# Reading an antibody interface with riboflavin kinase

Let's begin with the surface our binder covers on riboflavin kinase from Devosia riboflavina. On one side, a strand and a loop lead into a helix rich in lysine and arginine. On the other, a loop runs into a second helix, where leucines sit among acidic and polar side chains.

Here is the target: MGIRLSGCVIHGDKRGRKLGFPTANLSIAPGVELPPDGVYSCIVWLPGQTTHHGATASVGNNPTFDDVKERRVEIYIHDFDGTLYGHELNICLLTRLRDMRRFSGLDDLTGQTERDVAQSRAMLAHHALTGLLP

And here is our starting design, an antibody Fv: VH: QVQLVQSGAEVKKPGASVKVSCKASGYTFTDYYMNWMRQAPGQGLEWMGKINPDESGTTYADKFQGRVTFTLDTSISTAYMELSRLRSDDTAVYYCAREGDYEQYFDYWGQGTLVTVSS VL: DVVMTQSPLSLPVTLGQPASISCRSSQSLLHKYGKTYLHWYLQKPGQSPQLLIYLGSNRASGVPDRFSGSGSGTDFTLKISRVEAEDVGVYYCMQAFYWPYTFGQGTKLEIK

I'll mark heavy-chain residues with H: and light-chain residues with L:, and a residue without a prefix belongs to the target. Numbering runs sequentially along each chain and follows no antibody scheme. All the structures are predicted, and every verdict on binding is computed from their interfaces rather than measured.

Each trial makes a change to the current lead, the best design so far. At first that is the starting design, which the prediction cannot place on the target with confidence.

## 1. H:Gln104→Glu

We start in CDR-H3. Of the two, the current lead and the H:Gln104→Glu variant, the better predicted binder is the current lead.

Glutamate keeps roughly the shape of glutamine and adds a negative charge. Neither design has a reliable placement, so we have no contacts to explain the loss. H:Gln104 stays.

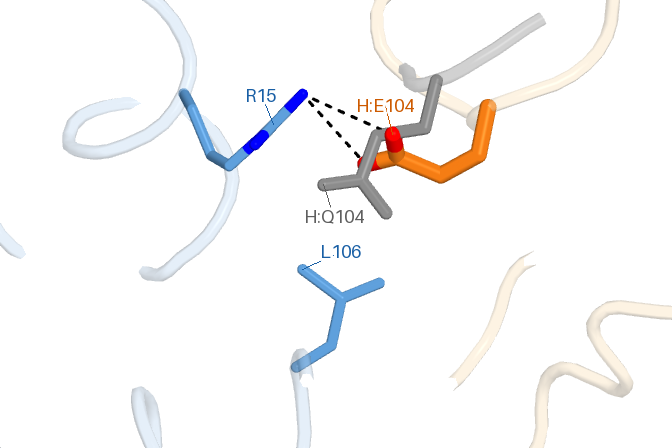
H:Gln104→Glu, with the old side chain in gray, the new one in orange, and target residues Arg15 and Leu106 in blue. These views use one predicted model apiece and draw its polar contacts as dashes; the text follows the consensus of the predictions, so the two can differ.

## 2. L:Phe97→Tyr

Now, when it comes to L:Phe97→Tyr, in CDR-L3, predicted binding gets worse.

We have kept the aromatic ring and added a hydroxyl at its tip. The complex is uncertain both before and after, so I can't tell you what that hydroxyl meets.

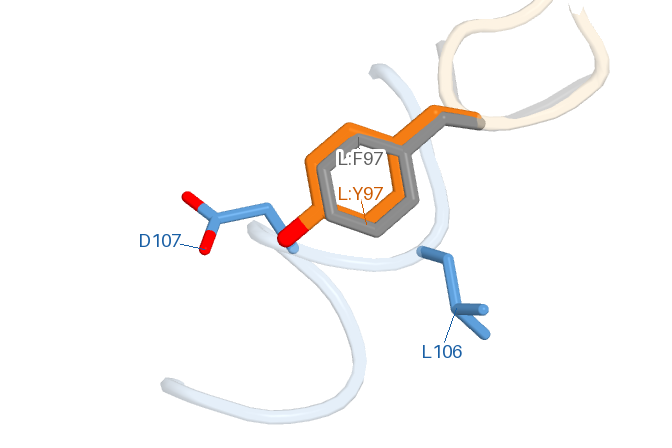
L:Phe97→Tyr, shown with target residues Leu106 and Asp107.

## 3. L:Phe97→Val

Here L:Phe97→Val lowers predicted binding.

Valine is still hydrophobic, but it is much smaller and branches right beside the backbone. Again there is no trustworthy arrangement to inspect. Simply removing the ring appears not to be enough.

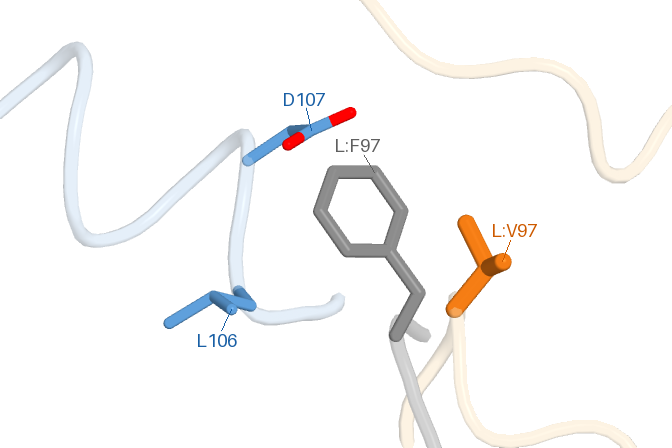
L:Phe97→Val, shown with target residues Leu106 and Asp107.

## 4. L:Phe97→Leu

Between the current lead and the L:Phe97→Leu variant, the better predicted binder is the variant, and we carry it forward.

Where the phenylalanine design had no dependable placement, we now see a hydrogen bond between the backbones of L:Leu97 and the target's Leu106. Notice that the side chain doesn't make this bond. My inference is that leucine, less bulky than the rings and longer than valine, lets the loop settle where the two backbones can meet.

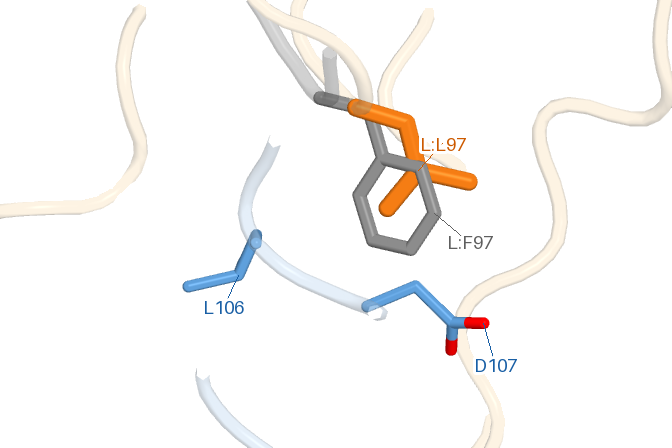
L:Phe97→Leu, shown with target residues Leu106 and Asp107.

## 5. H:Tyr102→Gln

Back in CDR-H3, with H:Tyr102→Gln, predicted binding stays about where it was.

The tyrosine lies against Lys14 and Arg15 on the basic helix, whereas glutamine only grazes Arg15 and Lys18. Hydrogen bonds from H:Tyr33 to Arg15 and from H:Asp54 to His11 also go. In exchange, H:Thr30, H:Asp31 and H:Asp54 pick up packing, and H:Lys50 no longer holds its positive charge near Arg15. These shifts may roughly cancel, and we keep the tyrosine.

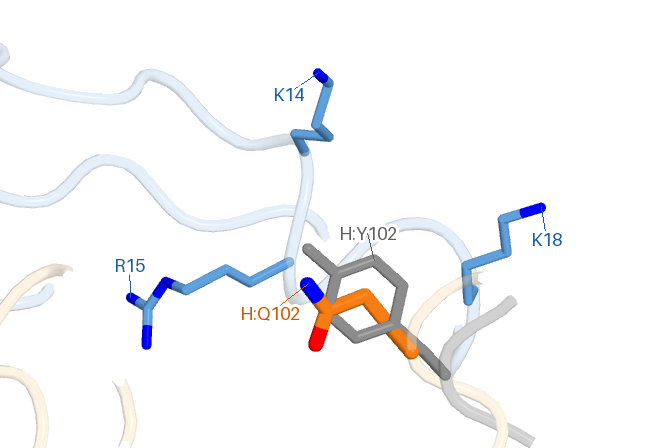
H:Tyr102→Gln, shown with target residues Lys14, Arg15 and Lys18.

## 6. L:Leu97→Arg

Here L:Leu97→Arg lowers predicted binding sharply.

We go from a backbone hydrogen bond with Leu106 to a complex that can no longer be modelled with confidence. A long, charged side chain plausibly fits poorly beside that hydrophobic residue, even with the acidic Asp107 next door. Leucine stays.

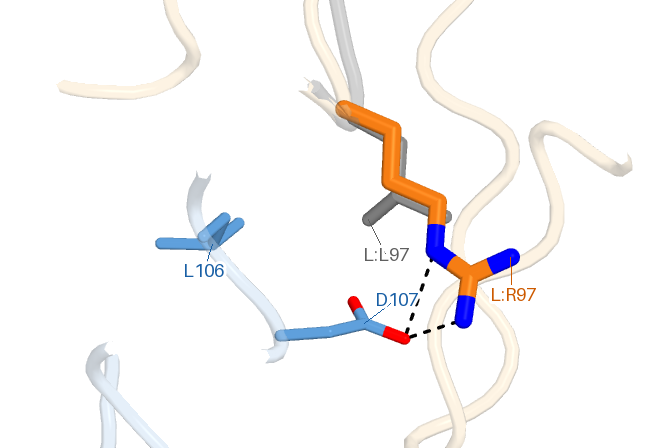
L:Leu97→Arg, shown with target residues Leu106 and Asp107.

## 7. L:Lys32→Arg

Let's move to CDR-L1. Of the current lead and the L:Lys32→Arg variant, the better predicted binder is the variant, by a wide margin. It becomes the current lead.

Lysine makes a salt bridge with Glu114. Arginine keeps that, adds another with Asp107, and rests against Asp107, Thr110 and Gly111. It also forms hydrogen bonds with Asp107 that involve each residue's backbone. Nearby, L:Tyr98 gains contact with Ser104, and L:Trp99 with Leu106.

Both side chains are positive, so why the difference? Probably arginine's broad, flat guanidinium group can engage more of this helix at once. That seems to outweigh its closeness to the positive Arg115 and the loss of the hydrogen bond from H:Tyr33 to Arg15.

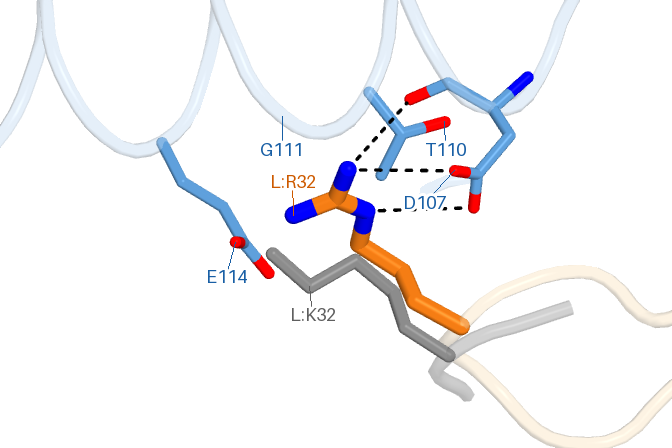
L:Lys32→Arg, shown with target residues Asp107, Thr110, Gly111 and Glu114.

## 8. H:Lys50→Phe

When it comes to H:Lys50→Phe, in CDR-H2, predicted binding is essentially unchanged.

The lysine puts a positive charge close to Arg15. Phenylalanine removes that charge and only brushes the arginine, which now forms a salt bridge with H:Glu99 and packs against H:Tyr33. But H:Asp54 loses its hydrogen bond to His11, L:Trp99 loses contact with Leu106, and H:Glu55 comes near the similarly charged Asp13. It looks like an even trade, and the current lead stands.

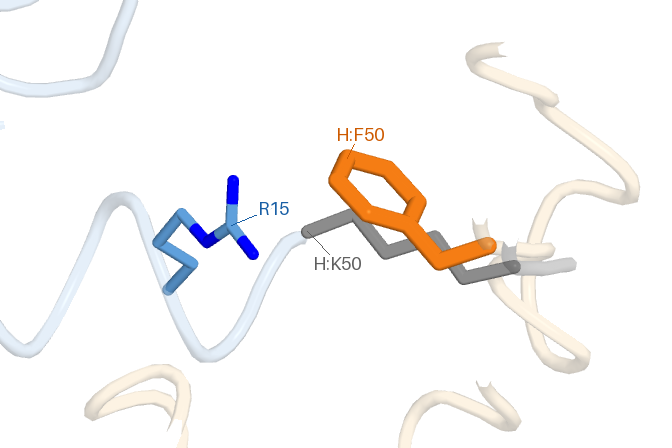
H:Lys50→Phe, shown with target residue Arg15.

## 9. H:Lys50→Glu

Here the charge reversal H:Lys50→Glu keeps predicted binding about steady.

The like-charge pairing with Arg15 becomes a salt bridge, and H:Glu99 forms one too. H:Tyr33 leans on Arg15 and hydrogen-bonds to Asp13. Yet the same His11 and Leu106 contacts disappear as with phenylalanine, along with a salt bridge from the framework residue H:Asp62 to Arg102. Those losses apparently offset the local gain, and we leave this change behind.

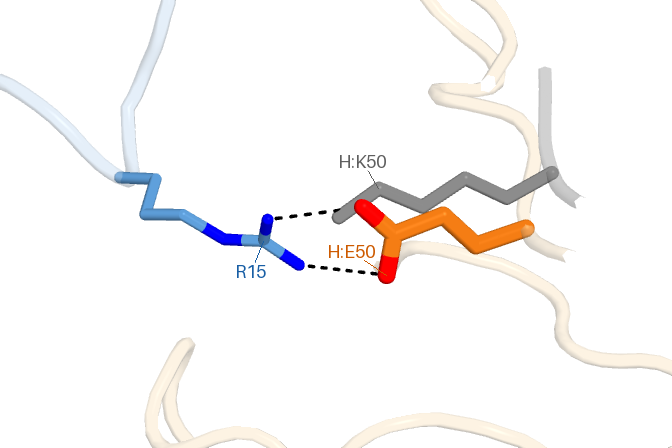
H:Lys50→Glu, shown with target residue Arg15.

## 10. L:Tyr33→His

Compare the current lead with the L:Tyr33→His variant, in CDR-L1, and neither is clearly the better predicted binder.

Tyrosine touches Leu19, Thr110 and Glu114, and hydrogen-bonds to Glu114. The smaller histidine preserves that bond and the Thr110 contact, which may be enough. Elsewhere, L:Arg32 loses its salt bridge to Glu114, while H:Thr58 gains hydrogen bonds to Asn62. We stay with tyrosine.

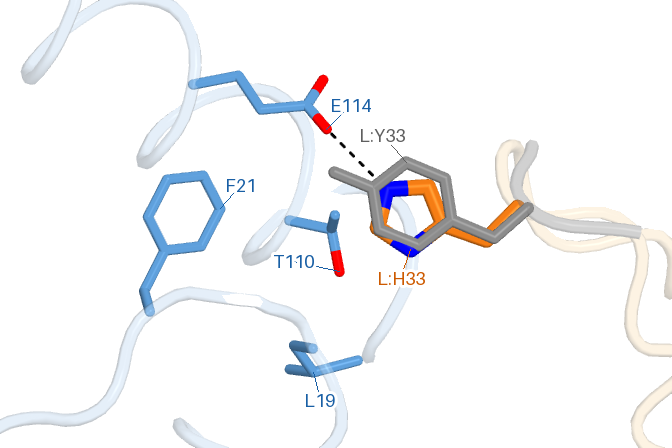
L:Tyr33→His, shown with target residues Leu19, Phe21, Thr110 and Glu114.

## 11. H:Lys50→Trp

Now, with H:Lys50→Trp, predicted binding gets better, and tryptophan joins the current lead.

Like phenylalanine, it removes the charge beside Arg15 while hardly touching that residue. Again Arg15 gains the H:Glu99 salt bridge and the H:Tyr33 packing, and H:Glu55 approaches Asp13. But all three replacements bring those Arg15 gains, so they alone can't explain the result.

What differs is the cost. With tryptophan, H:Asp54 keeps its bond to His11 and L:Trp99 stays on Leu106, although L:Tyr98 leaves Ser104. I infer that tryptophan relieves the repulsion while sparing the more useful contacts.

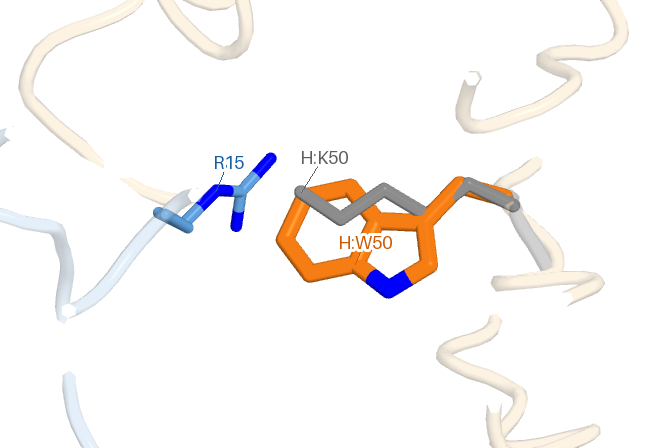
H:Lys50→Trp, shown with target residue Arg15.

## 12. H:Glu55→Lys

Here H:Glu55→Lys, also in CDR-H2, leaves predicted binding about level.

Glutamate sits against His11 and Arg72 and hydrogen-bonds to Asn25, but it lies near the acidic Asp13 and Glu74. Lysine makes a salt bridge with Glu74 and a backbone hydrogen bond to Arg72, and it lies along Gly12, Asp13, Asn25 and Arg72. It gives up the His11 contact and the Asn25 bond. This patch of mixed charge seems to accept either sign, and we keep glutamate.

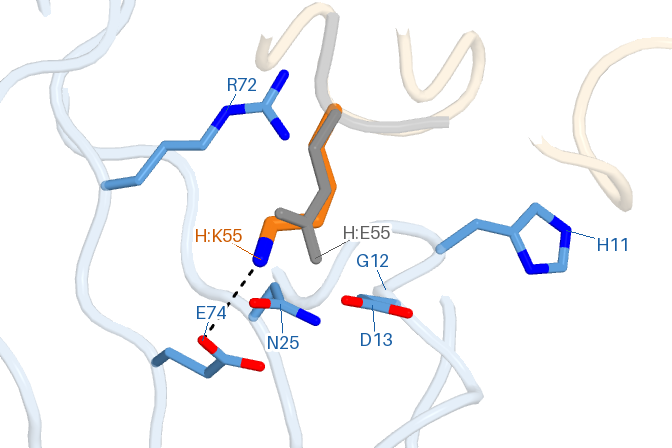
H:Glu55→Lys, shown with target residues His11, Gly12, Asp13, Asn25, Arg72 and Glu74.

## 13. L:Tyr33→Ile

Of the two, the current lead and the L:Tyr33→Ile variant, the current lead is by far the better predicted binder.

Isoleucine's side chain cannot hydrogen-bond. It contacts Leu19, giving up the bond to Glu114 and the packing against Thr110 and Glu114. The heavy-chain contacts shift too: H:Asp54 replaces H:Asp31 as the salt-bridge partner of Lys14, and both H:Asp54 and H:Glu55 stop packing against His11. Since histidine is tolerated here, the lost hold on Thr110 and Glu114 is a likely cause.

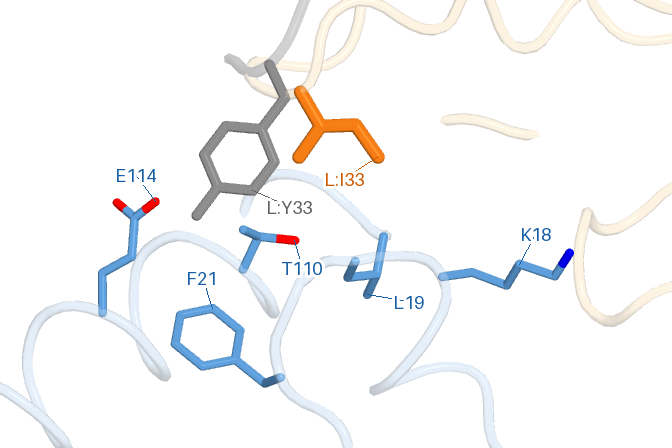
L:Tyr33→Ile, shown with target residues Lys18, Leu19, Phe21, Thr110 and Glu114.

## 14. L:Tyr33→Arg

And when it comes to L:Tyr33→Arg, predicted binding stays roughly where it was.

Arginine keeps the Thr110 contact, turns the hydrogen bond with Glu114 into a salt bridge, and hydrogen-bonds to the backbone of Leu19. This suggests that the ring is dispensable as long as the side chain reaches Thr110 and offers Glu114 a polar partner. With no clear gain, tyrosine remains.

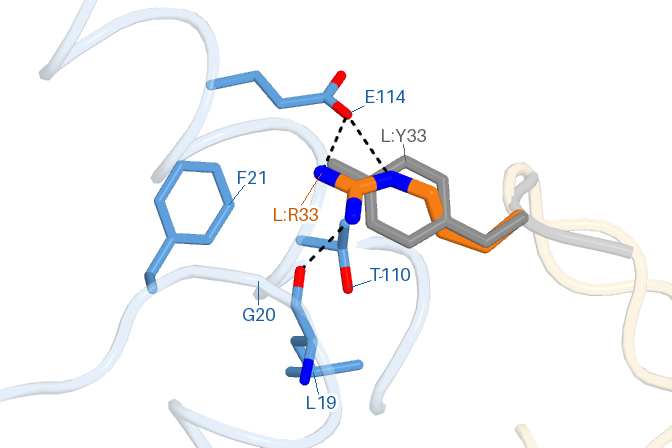
L:Tyr33→Arg, shown with target residues Leu19, Gly20, Phe21, Thr110 and Glu114.

## What the target asks of a binder

Our best design overall carries L:Phe97→Leu + L:Lys32→Arg + H:Lys50→Trp. It is predicted to bind far better than the start, and its interface is modelled with confidence.

Here is its sequence: VH: QVQLVQSGAEVKKPGASVKVSCKASGYTFTDYYMNWMRQAPGQGLEWMGWINPDESGTTYADKFQGRVTFTLDTSISTAYMELSRLRSDDTAVYYCAREGDYEQYFDYWGQGTLVTVSS VL: DVVMTQSPLSLPVTLGQPASISCRSSQSLLHRYGKTYLHWYLQKPGQSPQLLIYLGSNRASGVPDRFSGSGSGTDFTLKISRVEAEDVGVYYCMQALYWPYTFGQGTKLEIK

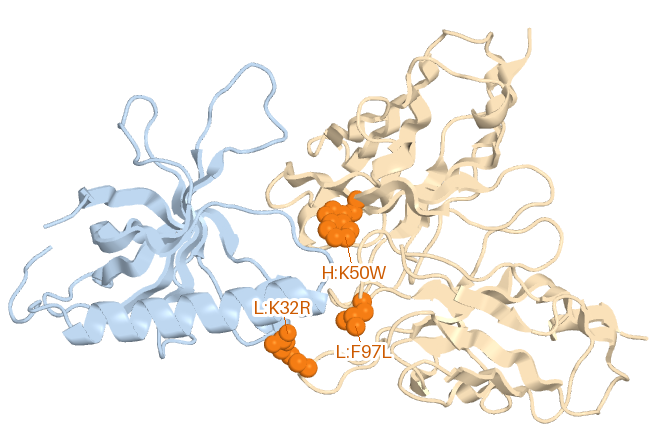
The whole final complex, with the target in pale blue, the binder in pale orange, and the side chains that differ from the start as orange spheres.

So what should you take home? Above all, the predictions favor a light chain that grips the helix running from Leu106 to Glu114. They favor arginine at L:32, spanning Asp107 and Glu114, and a hydrogen-bond donor for Glu114 at L:33, whether tyrosine, histidine or arginine. At L:97 they favor leucine, with its backbone bonded to Leu106, while L:Trp99 covers the adjoining loop.

On the heavy chain, the favored design meets Lys14, Arg15 and Lys18 with the acids H:Asp31, H:Glu99 and H:Asp101, though no trial tests those positions directly. Tryptophan is preferred at H:50, while H:55 and H:102 tolerate the alternatives tried.

As for what to avoid, the predictions argue against isoleucine at L:33, against arginine, valine or an aromatic ring at L:97 and, at least in the starting design, against glutamate at H:104. They also caution against choosing a change for its new salt bridge alone, so always check what the rest of the interface gives up.